# Mutating a helical minibinder against a DUF3572 protein

The target is a DUF3572 domain-containing protein from Pseudorhodobacter sp., and the sequence used here may be a single domain of it. Its binding site is mostly helical, with a hydrophobic patch bordered by polar and charged side chains. All structures and binding effects described here are computed, with none measured in the laboratory.

Target sequence: MAGEKTDKARKSAETLGAQAFSWVADDADRLNAFMAMTGASPADVVKNINSAAFLGTVLDYVLTEDALVMAFCDSCNLPYAAVLQARGALPGGETWNWT

Starting design, an 81-residue minibinder: SNDSISELIKAVEKLLRKTKDPEIKQLLREVLRKLKKLKKEIENEEDDPDDDEDEELEIRAILAIAAIKQIIRLIEEEMNQ

Predicted starting complex, target first:
Amino acid sequence: MAGEKTDKARKSAETLGAQAFSWVADDADRLNAFMAMTGASPADVVKNINSAAFLGTVLDYVLTEDALVMAFCDSCNLPYAAVLQARGALPGGETWNWT
Amino acid sequence: SNDSISELIKAVEKLLRKTKDPEIKQLLREVLRKLKKLKKEIENEEDDPDDDEDEELEIRAILAIAAIKQIIRLIEEEMNQ
Repeated sequence: MAGEKTDKARKSAETLGAQAFSWVADDADRLNAFMAMTGASPADVVKNINSAAFLGTVLDYVLTEDALVMAFCDSCNLPYAAVLQARGALPGGETWNWT
Repeated sequence: SNDSISELIKAVEKLLRKTKDPEIKQLLREVLRKLKKLKKEIENEEDDPDDDEDEELEIRAILAIAAIKQIIRLIEEEMNQ
């Protein structure tokens, strides 16, 4: 997590993760599904919203279904690849270790 | 809670006037839209006596505000570069 300029991708990914959580919280069903998947309570979210690892878990939720990826990216006018790319830039993702 | 949302709206409007970056402007406009929608939802639900729906909205509002504050913080960091 060193290097100011080499962390540009990390900061962009953190921004996308926070946008993703804002989108999750717009809908009670999405929010409930996220919290059920992760075991996070509302207090956990407030405590961890500025954590890159937590923001990675938000993108993990979005990535569970293609429909979620498409709906989120459409709401932000982003290419669908942006979510997976951002996930790879955030810590704690087992999928970025997969290959 | 409504006073906190109104303060965030003013902060976002101020940032919109400062930045010329079109990507940051688009993000700030989306944040502003979400804040205004949230404020309206909270105002509408205050007339509902069903505590379960009011409590759910309050929890969602707290979490949405937390995410929005993080988005604003990250934008401010980017603008300082």

The binder's third helix runs along the site. Its L63 sits among target F21, L31, P42 and V45, flanked by binder I59, R60 and A67. Further along, binder Q70, I71 and L74 cover the target surface around T15, A18 and I49, and binder E77 pairs with target K11. From the second helix, L27 rests on target Q19, and K34 reaches target S22 and D26.

Each mutant is made from the best design so far and compared with it. Mutations always refer to the binder.

## 1. Q81S

Q81S leaves predicted affinity about where it was. The binder's last residue only grazes target E4, and the shorter serine makes no lasting contact. A loop residue this peripheral probably has little to lose. The starting design stays.

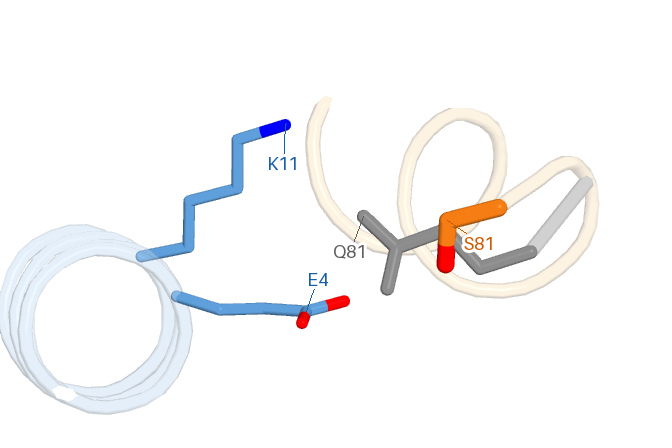
Q81S near target E4 and K11, with the old side chain in gray, the new one in orange and target residues in blue. In every panel, a dashed line is a polar contact in that particular model; the discussion ignores those that don't recur across predictions.

## 2. E56K

With E56K, predicted affinity falls sharply. Binder E56, on the third helix, just brushes target A28, while the lysine finds no steady partner. Further up the helix, binder Q70 comes off target I49. These small changes do not explain so large a loss, although the charge reversal could be unsettling the helix or its placement.

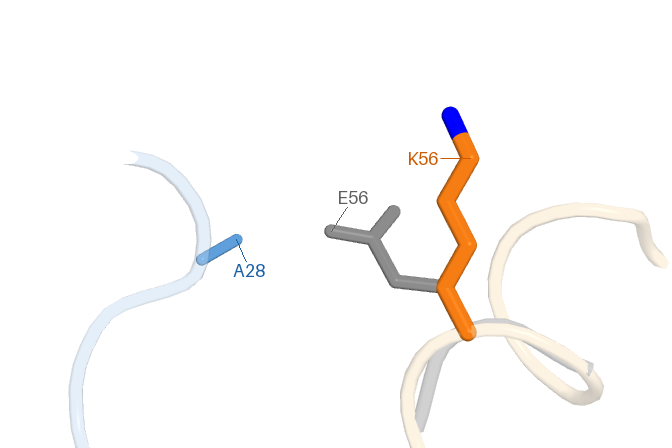
E56K beside target A28.

## 3. E56D+Q70N

E56D+Q70N is predicted to be very harmful. Each mutation keeps the functional group and shortens the side chain by one carbon. D56 no longer reaches target A28. N70 still lies against target I49 and N50 and adds a hydrogen bond to the I49 backbone, but gives up target A18. The salt bridge from binder E77 to target K11 also goes. Reach may matter here, but the loss cannot be assigned to either mutation.

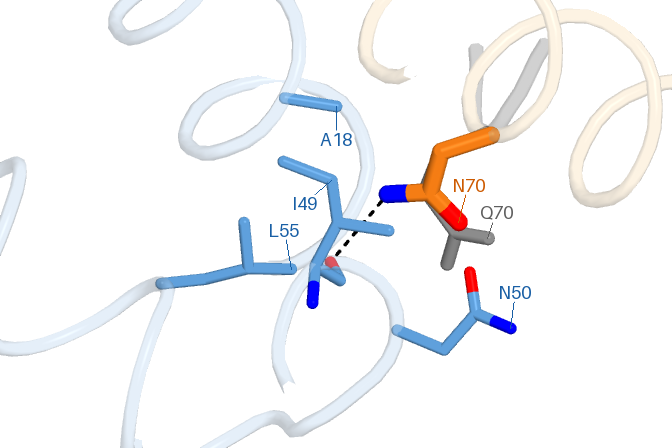
Q70N among target A18, I49, N50 and L55.

## 4. L27E+L63T

Predicted affinity drops steeply for L27E+L63T, and the mutant cannot be placed reliably on the target. Binder L27 had rested on target Q19, and L63 had filled the patch formed by target F21, L31, P42 and V45. Glutamate puts a charge at the first contact, and threonine is small and polar for the second. Either could be responsible.

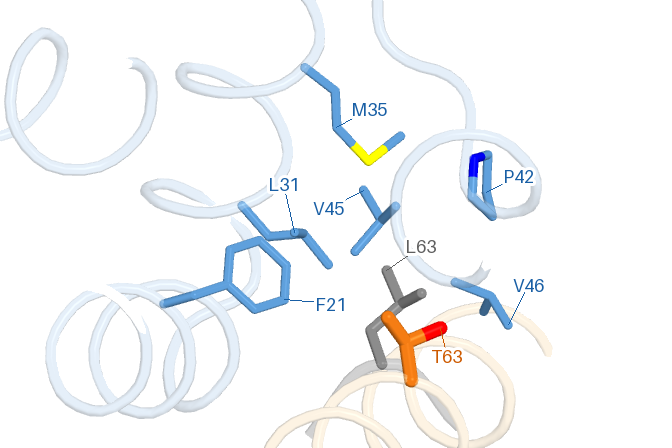
L63T laid onto the earlier design's pose, with target F21, L31, P42 and V45 around it.

## 5. A66K+L74F

The A66K+L74F pair is also predicted to be very harmful. Binder A66 sits at the fringe of target I49, and L74 lies against target E14 and T15. Both replacements are bulkier, and lysine brings a charge near a hydrophobic side chain. Crowding is plausible, but with no trustworthy binding mode there are no new contacts to inspect.

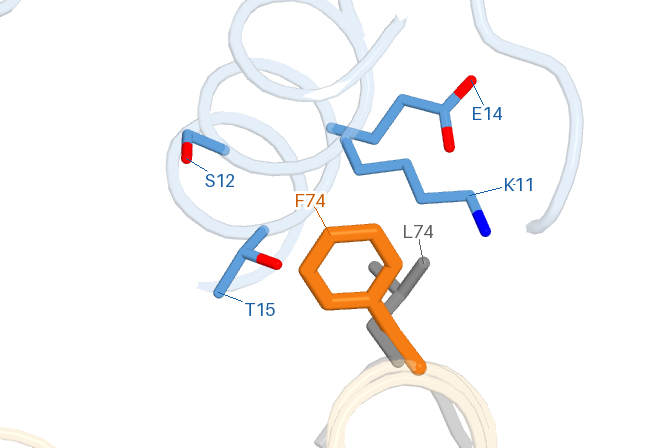
L74F laid onto the earlier design's pose, near target K11, E14 and T15.

## 6. L63Y

L63Y alone makes predicted affinity fall a long way, leaving no convincing model of the complex. Leucine had nestled among target F21, L31, P42 and V45. Tyrosine offers plenty of nonpolar surface, but its ring is long and rigid and ends in a hydroxyl that needs a partner. The patch seems to be selective about shape and polarity.

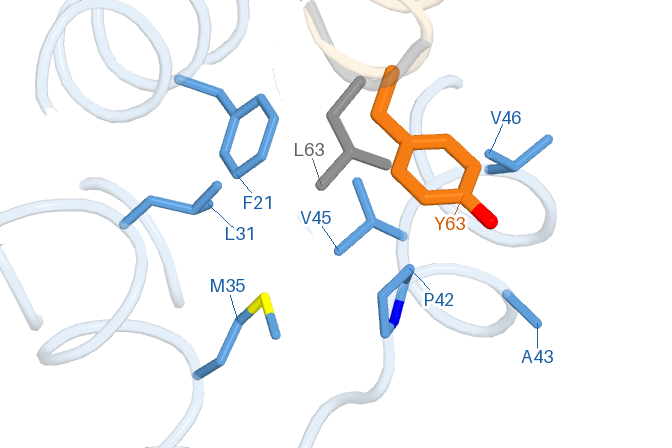
L63Y laid onto the earlier design's pose, among target F21, L31, M35, P42 and V45.

## 7. E23K

Predicted affinity rises with E23K. Neither glutamate nor lysine at this second-helix position makes a lasting contact with the target, so the contacts do not explain the gain. Both proteins carry a net negative charge, and the swap might ease their repulsion, though that is only an inference. E23K is carried forward as the best design so far.

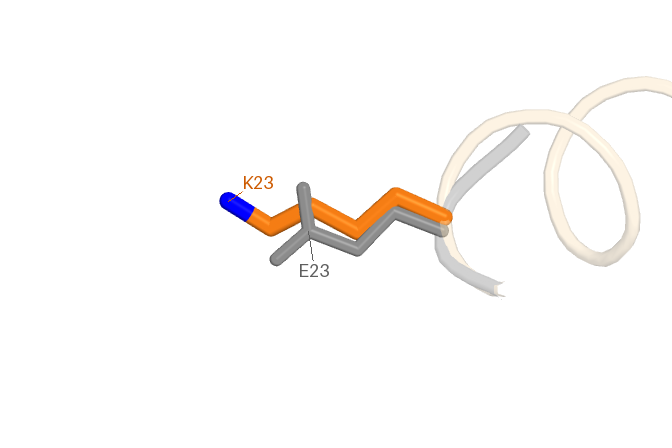
E23K, with no target residue close enough to be drawn.

## 8. L27A+K34L

L27A+K34L brings a large fall in predicted affinity, and the binder's position becomes uncertain. Alanine removes most of the side chain that lay on target Q19. Leucine cannot make the salt bridge that binder K34 formed with target D26. The second helix's footholds are thus altered together, which may leave it poorly anchored.

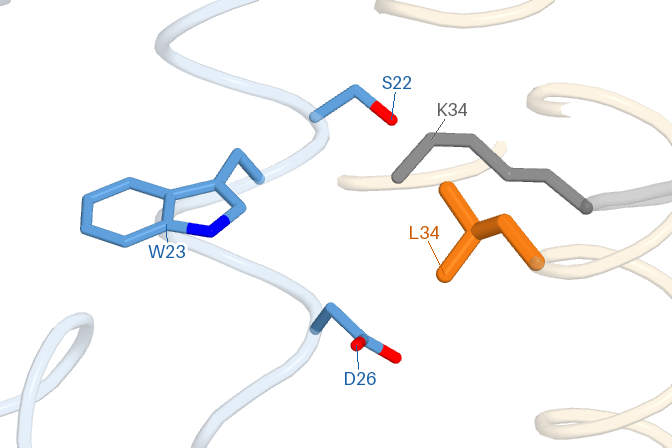
K34L near target S22, W23 and D26.

## 9. A66V+L74R

A66V+L74R is predicted to be harmless, with no clear benefit. Binder V66 now packs against target V46 and I49. R74 keeps leucine's contacts with target E14 and T15, while adding a salt bridge to E14 and a hydrogen bond to target N50.

Arginine suits this edge, since its stem can pack while its tip reaches polar groups. Exposed polar bonds compete with water, however, which may be why they bring no net gain. The E23K design stays.

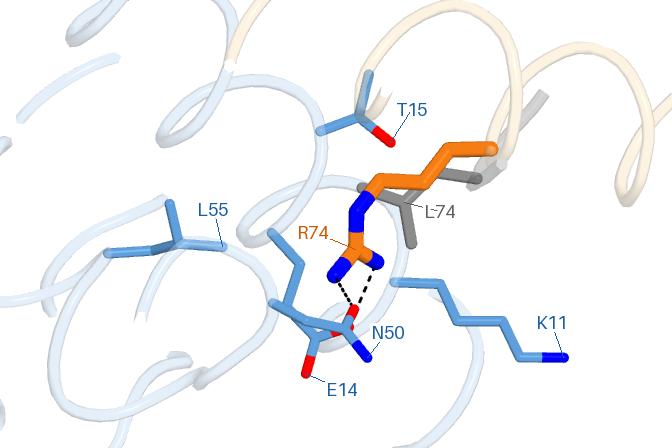
L74R with target K11, E14, T15 and N50.

## 10. K34L

On its own, K34L is predicted to be harmful. Lysine had lain against target S22 and paired with target D26, whereas leucine only skims them. Binder K37 takes over the salt bridge to D26, and binder Q26 gains a hydrogen bond to the backbone of target C76, but these apparently do not make up the difference. The loss is milder than with L27A+K34L, suggesting that binder L27 matters too.

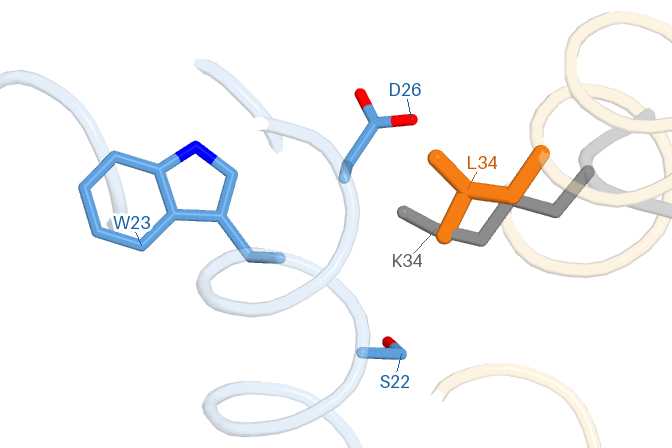
K34L as a single mutation, beside target S22, W23 and D26.

## 11. A66R+L74Y

For A66R+L74Y, predicted affinity falls heavily, and no dependable binding mode emerges. The positions beside target I49 and target E14 and T15 receive a long cation and an aromatic ring, just as in A66K+L74F. Since A66V+L74R is tolerated, neither position strictly requires its original residue. The trouble could be the long charged side chain at 66, the rigid ring at 74, or both.

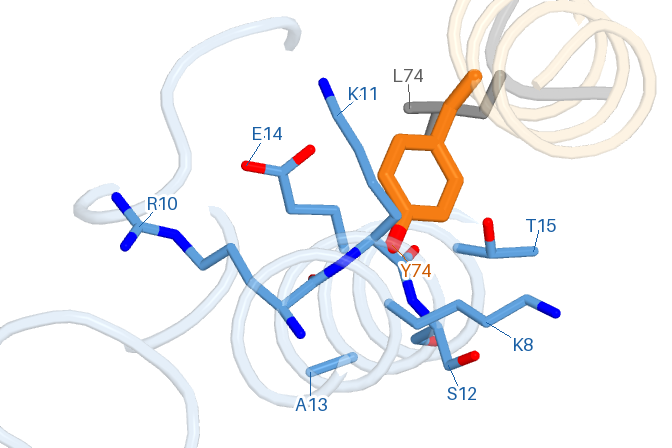
L74Y laid onto the earlier design's pose, near target K11, E14 and T15.

## 12. L63Q

L63Q is predicted to be severely harmful, and again the complex cannot be modelled with confidence. Glutamine is close to leucine in size, so bulk is an unlikely cause. Its amide would face target F21, L31, P42 and V45, whose side chains offer it no hydrogen-bonding partner. Together with the tyrosine and threonine mutants, this suggests that the patch disfavors polar groups.

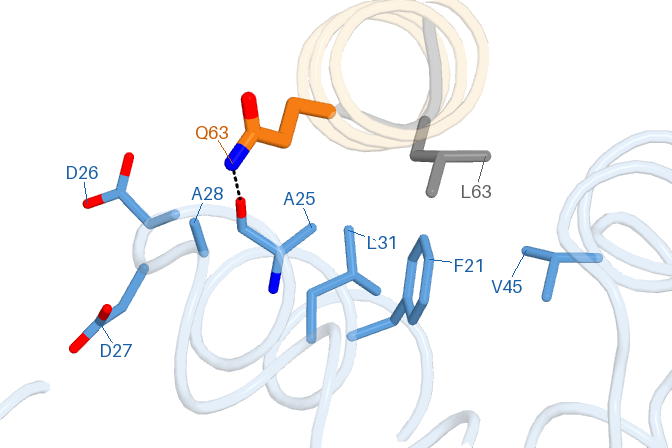
L63Q near target F21, A25, L31 and V45.

## 13. I68V

Predicted affinity falls with I68V. Binder I68 makes only glancing contact with target S22, and removing one methyl group ends it. That is little to account for a clear loss. The isoleucine may also help pack the binder's own helices, holding the contact surface in shape. The E23K design remains the best so far.

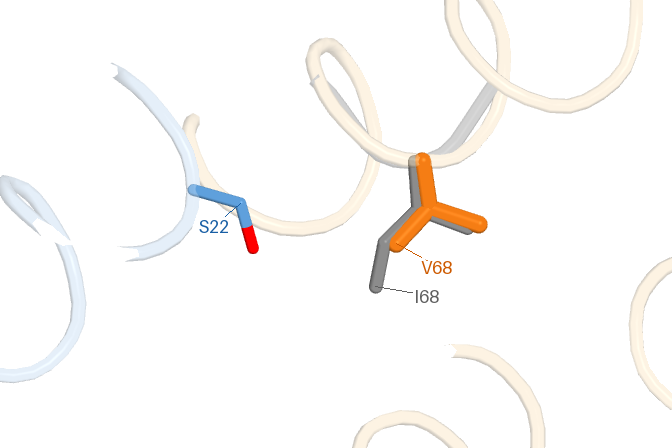
I68V beside target S22.

## 14. E30F+K34L

With E30F+K34L, predicted affinity rises. Binder E30 had no regular contact with the target, whereas phenylalanine lies against target Q19 and C76. L34 now settles onto target S22 and D26. Nearby, binder Q26 hydrogen-bonds to the backbone of target C76 and N77, and binder K37 rests against target D26.

K34L alone is predicted to be harmful in this same background, so adding E30F is what turns the result around. The ring probably covers unused surface and seats the second helix more closely. Whether L34 is better than lysine beside F30 is untested. Both mutations join E23K in the best design so far.

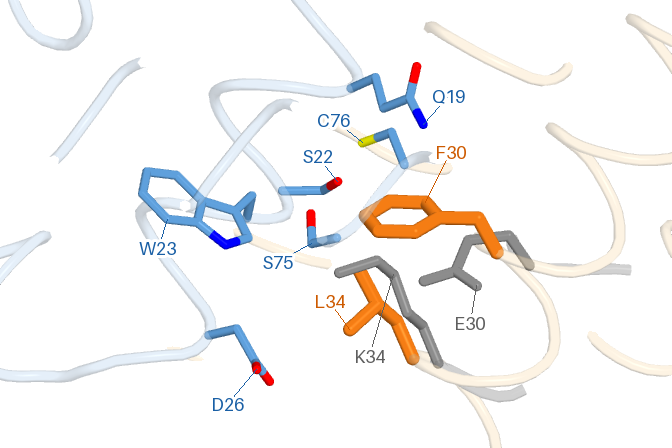
E30F and K34L with target Q19, S22, W23, D26 and C76.

## 15. I71V+L74R

I71V+L74R makes no appreciable difference to predicted affinity. Binder V71 keeps isoleucine's contacts with target A18 and Q19, and R74 again adds bonds to target E14 and N50 while packing against E14 and T15. Elsewhere, binder F30 gains contact with target W23 and binder R60 with target A25, while binder A67 loses target I49 and binder Q70 loses target A18. The gains and losses seem to balance, and neither mutation is kept.

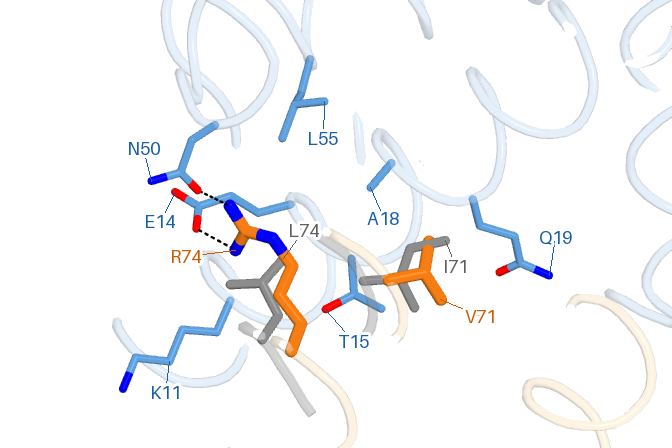
I71V and L74R with target E14, T15, A18, Q19 and N50.

## 16. L74R

L74R by itself is predicted to be harmless and no more. Arginine preserves the packing against target E14 and T15 and forms the salt bridge to E14. This time the hydrogen bond to target N50 comes from binder Q70, which slips off target I49, and binder F30 again reaches target W23. An added salt bridge at this edge evidently need not improve the prediction, and leucine stays.

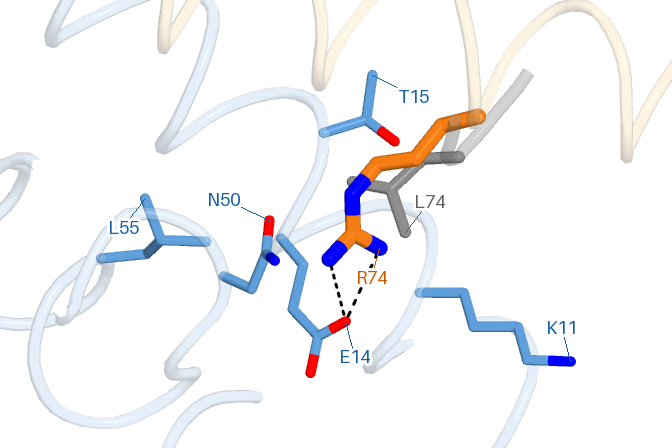
L74R as a single mutation, near target K11, E14, T15 and N50.

## The best design and what the target favors

The best design overall is mutant 14, carrying E23K+E30F+K34L. Its predicted affinity is far above that of the starting design, and its interface is modelled with confidence. All three mutations lie in the second helix.

Final sequence: SNDSISELIKAVEKLLRKTKDPKIKQLLRFVLRLLKKLKKEIENEEDDPDDDEDEELEIRAILAIAAIKQIIRLIEEEMNQ

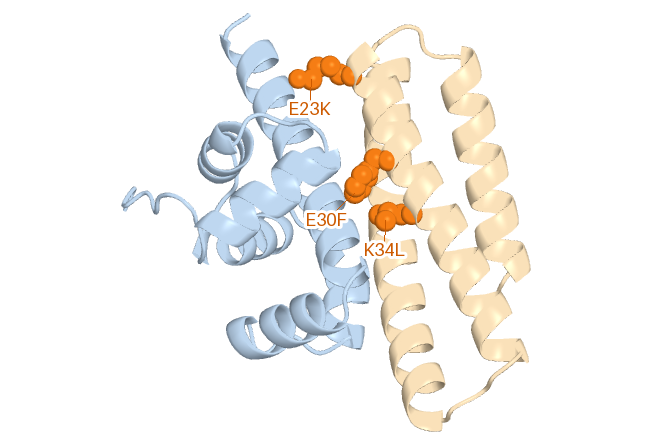
The whole final complex, with the target in pale blue, the binder in pale orange and side chains that differ from the start as orange spheres.

The predictions favor leucine at binder position 63, against target F21, L31, P42 and V45. Around it, binder I59 covers target P42, R60 bonds to the backbone of target A25 and D26, and the small A67 fits against target F21 and S22, though none of these three is varied here. Keeping binder E56, I68 and Q70 is the safer choice, even if the reasons are unclear.

On the second helix, the predictions favor nonpolar side chains facing target Q19, S22 and C76: L27, an aromatic ring at 30 and, with that ring present, L34. Binder Q26 bonds to the target backbone, and K37 supplies a positive partner for target D26, which also has the like-charged binder E41 close by. Lysine is preferred to glutamate at binder position 23.

Binder position 74 accepts leucine or arginine beside target E14 and T15. Alongside that arginine, valine is tolerated at 66 or 71, and position 81 takes serine with little effect. The predictions argue against polar or oversized residues at 63, lysine at 56, trimming I68, removing K34 without F30 in place, and pairing a long cation at 66 with an aromatic ring at 74.